Mutating a minibinder against a rubrerythrin domain protein

The binder covers a helical surface of a bacterial rubrerythrin diiron-binding domain-containing protein, where tryptophan, leucine, valine and proline form a nonpolar patch bordered by charged side chains.

Target sequence: MKEADIFEMLIEHELAVGHLYEALAQTVKEREHLWRALAEDEMRHAKWLRTLHEVTRASKCSWAGTRLRAQAIRTSISYVEKLIERAKRGGFTLLQALSVAGDLENALLERQFSKLKDSAPAEIRPLLTRLAEETERHQKLVSKALDSERRRDDQARGLTGSEEIHGGRNSAKGTESIIDDEAGRVA

Starting binder, 67 residues: SDAEEEFRRVAERFQRIKDSGDHDPEELIDIILEAIDVLNEASDPELKKKVYKLLAEMLKFTAKFTQ

The binder's second helix lies against target W48, T51, L52, P126, L127 and R130, while its third helix runs from target E54 and V55 toward E123. All structures and binding changes here are computed, not measured. Each mutant is made from the running best, initially the starting binder, and compared with it.

1. Q: Binder I36 rests against target W48, T51 and L52, while binder Y52 hydrogen-bonds to target E54 and touches V55. Predict the effect of I36Y/Y52K on complex formation.
A: Complex formation is predicted to be strongly disfavoured, and both mutations are dropped. The mutant cannot be placed reliably on the target. Tyrosine may crowd position 36, or lysine may suit target V55 poorly, but their effects are not separated.

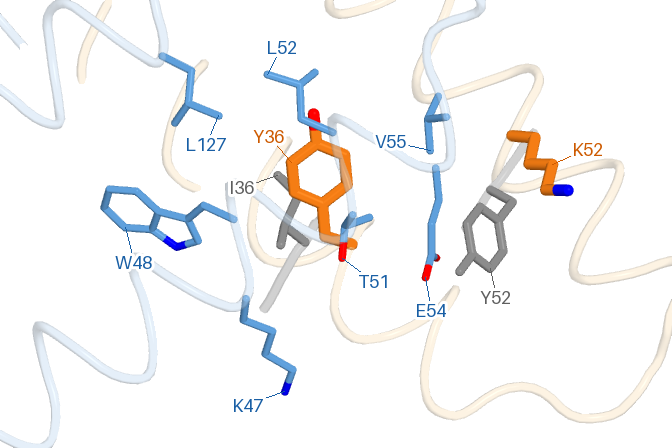
I36Y/Y52K near target W48, T51, L52, E54 and V55, with old side chains gray, new ones orange and target residues blue. Only one of the repeated predictions is pictured each time, with dashes for its possible hydrogen bonds; the text follows the consensus of the predictions, so the two can differ.

2. Q: Binder L59 sits against target L52 and V55, and binder T66 grazes target A122 and P126. With L59E/T66S, is binding tightened or loosened?
A: Seemingly neither, as modelled, so the running best stands. E59 now meets target T56, and S66 meets target E123, which binder A63 no longer touches. The new contacts may offset those lost.

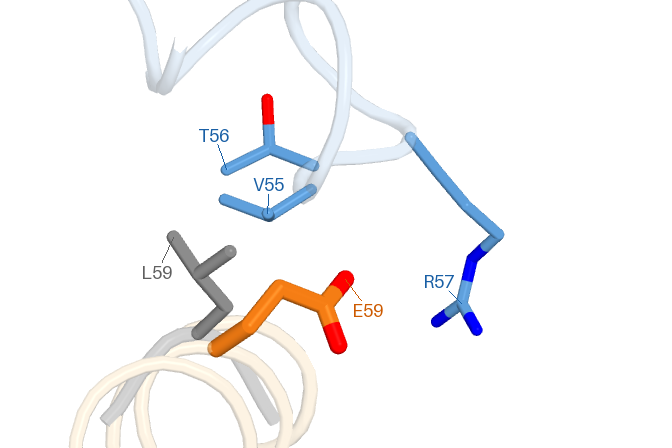
L59E near target V55, T56 and R57, with the old binder laid onto the new pose.

3. Q: Binder E26 forms a salt bridge with target R130 near the like-charged E133, and binder I29 lies on target P126 and L127. Is binding preserved in E26W/I29T?
A: No, predicted binding is reduced, and the mutant is set aside. No dependable arrangement of the complex emerges. Removing the charge that pairs with R130 could contribute, as could putting polar threonine against a nonpolar surface.

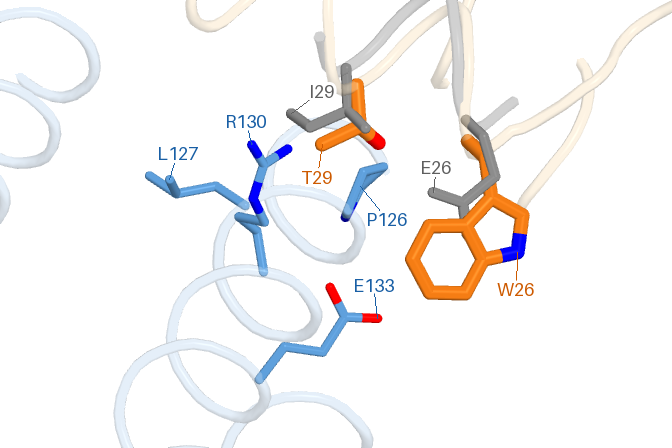
E26W/I29T beside target P126, L127, R130 and E133.

4. Q: Binder Y52, on the third helix, hydrogen-bonds to target E54 and leans on V55. Give a verdict on Y52H: tighter, looser or the same binding?
A: About the same, by prediction, and tyrosine stays. H52 keeps the V55 contact without the hydrogen bond, which suggests that this bond contributes little.

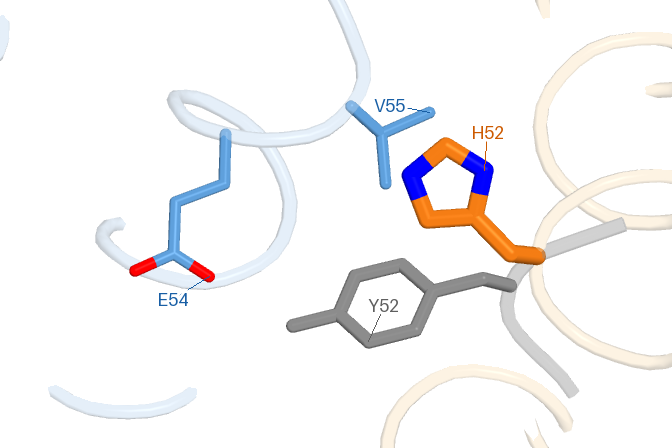
Y52H beside target E54 and V55.

5. Q: Binder L55, also on the third helix, presses against target V55. Does L55Q reduce affinity for the target?
A: Yes, predicted affinity falls sharply, so leucine is retained. The binder's placement becomes uncertain. A polar amide is probably a poor partner for valine, which offers no side-chain hydrogen bonds to replace those made with water.

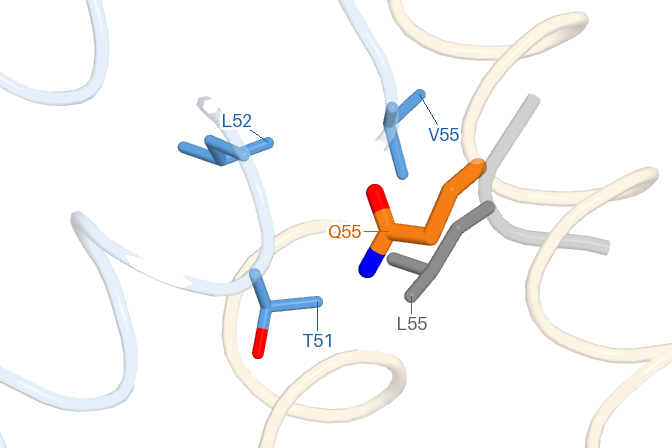
L55Q near target T51, L52 and V55.

6. Q: Binder L55 contacts target V55, and the binder's terminal Q67 contacts target A122. Predict the effect of L55I/Q67R on complex formation.
A: The pair is predicted to leave it essentially unaffected and is not adopted. I55 just brushes target T51 and V55, while R67 finds no lasting partner. Unlike glutamine, isoleucine keeps position 55 nonpolar, which may be why it is tolerated.

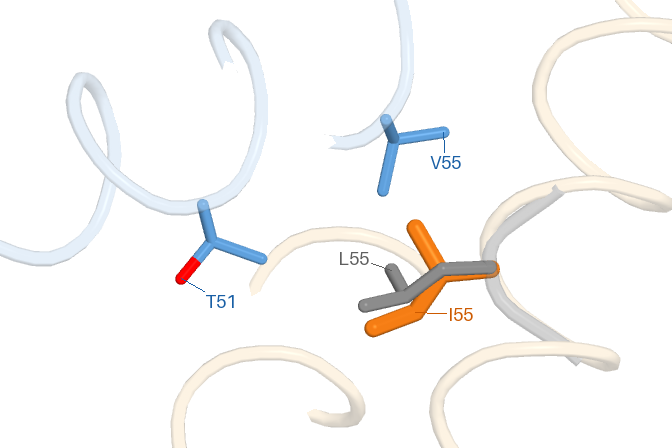
L55I beside target T51 and V55.

7. Q: Binder T66, at the end of the third helix, lightly touches target A122 and P126. With T66A, is binding tightened or loosened?
A: Neither to any clear degree, by prediction, and the running best is unchanged. A66 settles against A122, so threonine's hydroxyl seems dispensable in this design.

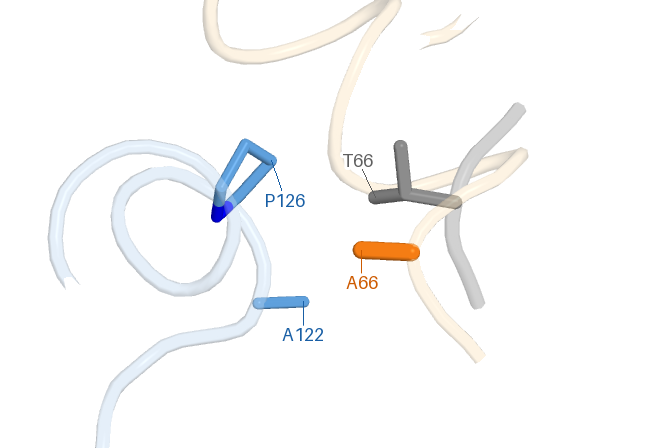
T66A beside target A122 and P126.

8. Q: Binder I36, on the second helix, nestles among target W48, T51 and L52. Is binding preserved in the I36W mutant?
A: No, computed binding is greatly reduced, and isoleucine stays. There is no trustworthy bound structure to inspect. Together with the tyrosine-bearing mutant, this suggests that the site has too little room for an aromatic ring.

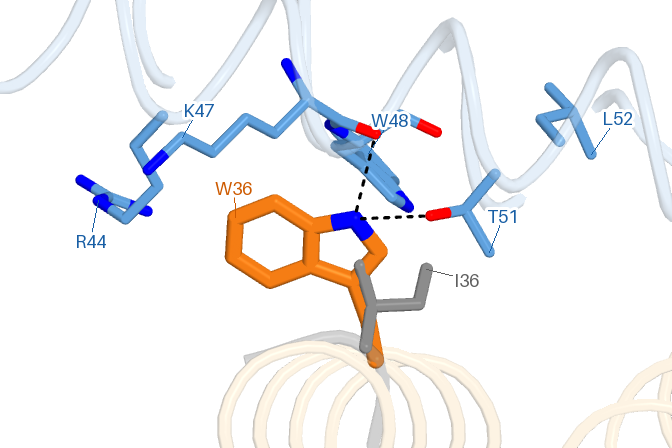
I36W among target R44, K47, W48, T51 and L52.

9. Q: Binder D37, on the second helix, forms a salt bridge with target R44. Give a verdict on D37L: tighter, looser or the same?
A: Tighter, as predicted, and D37L joins the running best. L37 makes no consistent target contact, but binder I32 now reaches target L52. The contacts do not readily explain the gain. Leucine favours helices more than aspartate does, so it may steady this one.

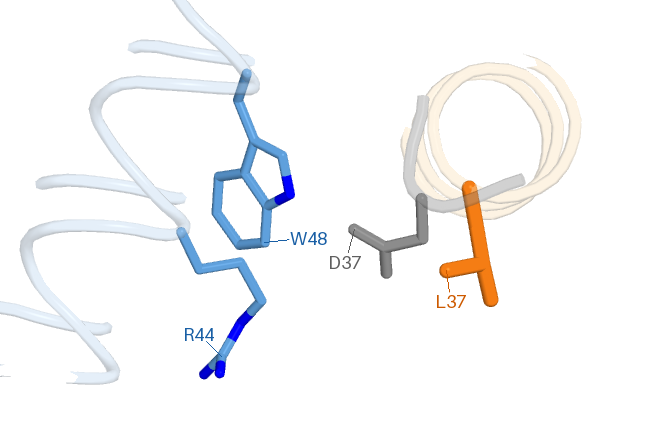
D37L near target R44 and W48.

10. Q: Binder I29 now touches target P126, L127 and R130, and binder A63 touches target E123. Does I29V/A63G reduce affinity?
A: No, it raises predicted affinity, and both mutations are carried forward. V29 keeps the same partners, while G63 only skims target A122 and E123. Binder I32 shifts from target L52 to L127, binder T66 gains target P126, and binder T62 loses target E123. Smaller side chains may let the helices settle differently, though neither mutation can be credited alone.

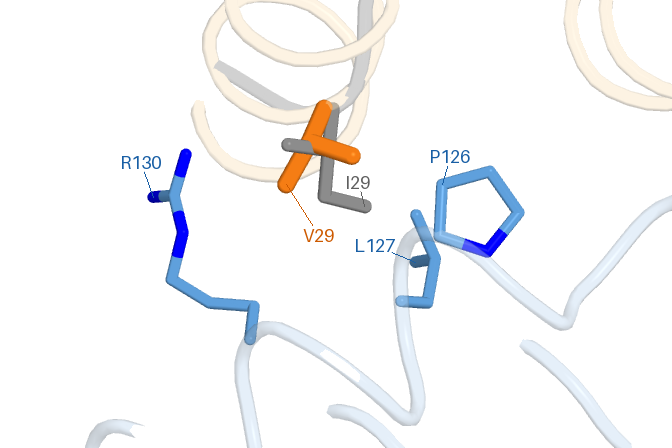
I29V beside target P126, L127 and R130.

11. Q: Binder E26 pairs with target R130 close to E133, and binder L33 contacts target W48, L127 and R130. Predict the effect of E26R/L33M on complex formation.
A: Complex formation is predicted to be disfavoured, and neither mutation is kept. R26 forms a salt bridge with E133 but brings its positive charge near R130, while M33 retains only W48. Repulsion, lost packing or both could be responsible.

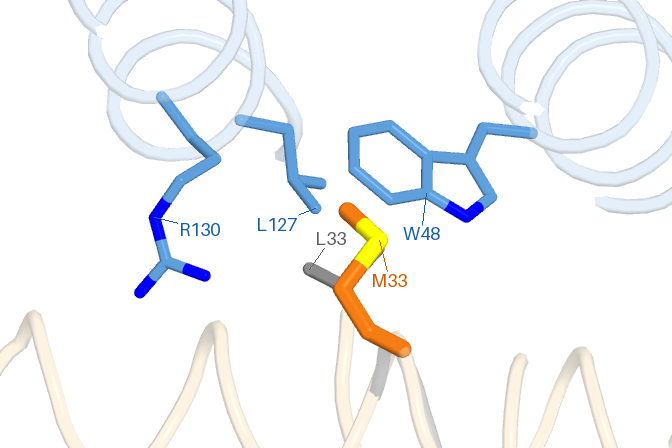
L33M near target W48, L127 and R130.

12. Q: From the second helix, binder L33 spans target W48, L127 and R130. With L33A, is binding tightened or loosened?
A: Greatly loosened, by the look of the prediction, so leucine remains. No convincing bound position is found. Alanine's methyl group is probably too short to fill the space between these target residues.

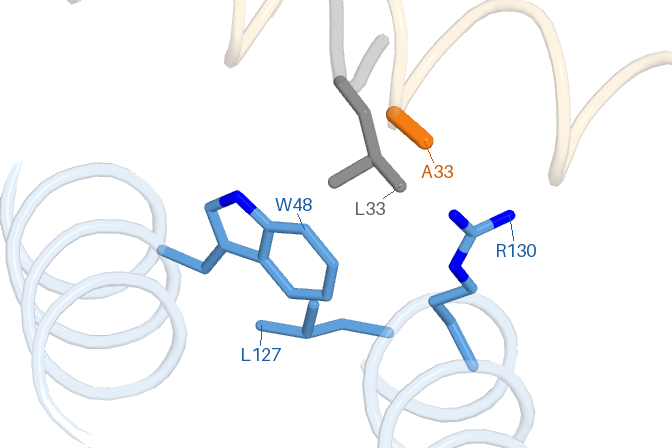
L33A beside target W48, L127 and R130.

13. Q: Binder G63, on the third helix, makes glancing contact with target A122 and E123. Is binding preserved in G63N?
A: No, it is predicted to be much reduced, and glycine stays. Both N63 and binder T62 rest against E123, so contacts alone do not explain the loss. Since alanine and glycine are both accommodated, a larger, polar side chain may hinder the helix's approach.

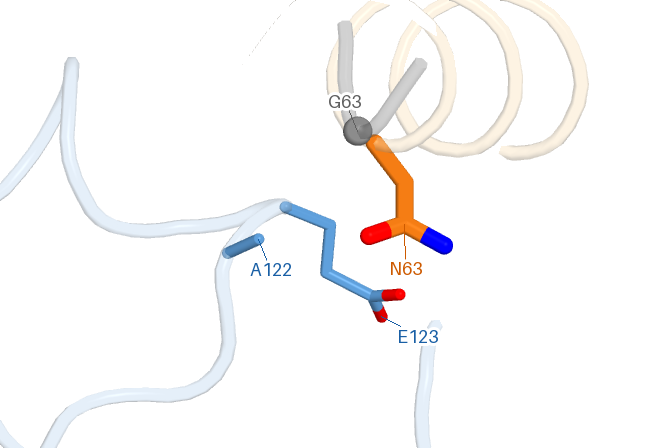
G63N beside target A122 and E123.

14. Q: Binder V29 lies against target P126, L127 and R130, and binder D30 forms a salt bridge with that arginine. Give a verdict on V29K/D30E: tighter, looser or the same?
A: Far looser, as computed, and the pair is discarded. The modelled complex is too uncertain to reveal new contacts. Lysine would put positive charge on a nonpolar patch beside R130, and the longer glutamate might misalign the salt bridge; either could matter.

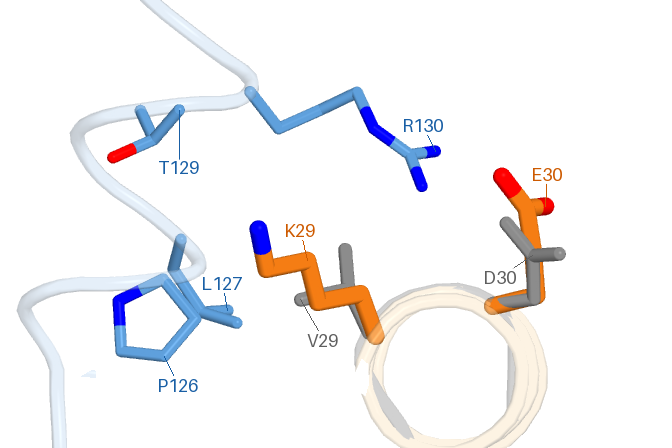
V29K/D30E laid onto the earlier design's pose, near target P126, L127, T129 and R130.

15. Q: Binder P25, on the second helix, has no persistent target contact, while binder Y52 hydrogen-bonds to target E54 and touches V55. Does P25Q/Y52F reduce affinity?
A: No, predicted affinity rises, and this mutant becomes the running best. Q25 reaches target P126 and F52 lies across target E54, V55 and A58, although binder V29 loses target L127. Added packing at either mutated position may help, and the tyrosine hydrogen bond again looks unnecessary.

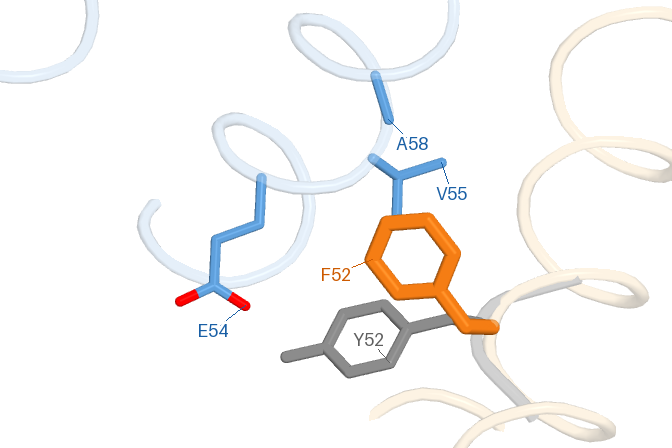
Y52F beside target E54, V55 and A58.

16. Q: Binder L33 still sits against target W48, L127 and R130. Predict the effect of L33F on complex formation.
A: Complex formation is predicted to be disfavoured, and leucine is kept. F33 touches the same residues, binder V29 regains target L127, and binder E26 is no longer close to target E133. These changes do not account for the decline, but the rigid ring may fit less comfortably than leucine.

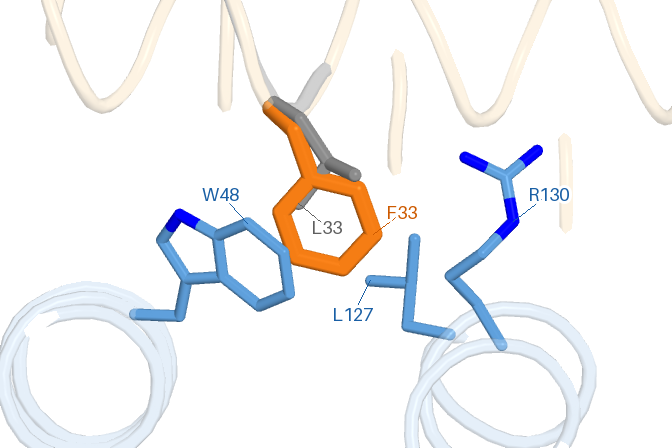
L33F among target W48, L127 and R130.

The overall best design carries P25Q/I29V/D37L/Y52F/A63G. Its predicted binding is far better than the starting binder's, and its interface is modelled with confidence.

Final binder sequence: SDAEEEFRRVAERFQRIKDSGDHDQEELVDIILEAILVLNEASDPELKKKVFKLLAEMLKFTGKFTQ

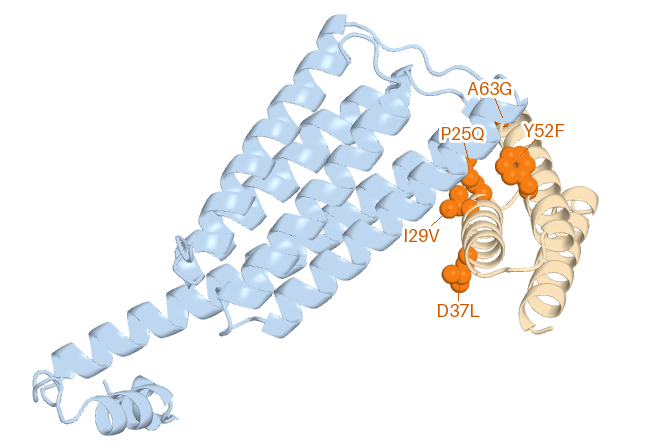
The whole final complex, with the target pale blue, the binder pale orange and side chains that differ from the start as orange spheres.

Against this target, the predictions favour a core of medium-sized aliphatic side chains: binder L33 against target W48, L127 and R130, binder I36 against target W48, T51 and L52, and binder L55 against target V55. They disfavour alanine or phenylalanine at 33, tryptophan and possibly tyrosine at 36, and glutamine at 55.

Around target R130, they favour keeping the binder's acidic E26 and D30, with a small nonpolar residue at 29 against target P126, although this evidence comes from paired mutations. The binder's Q25 and F52 are favoured together, reaching target P126 and V55 respectively. Binder position 37 does better with leucine than with a salt-bridging aspartate, while 59, 66 and 67 appear more forgiving. At binder position 63, facing target E123, the predictions favour staying as small as glycine or alanine and avoiding asparagine.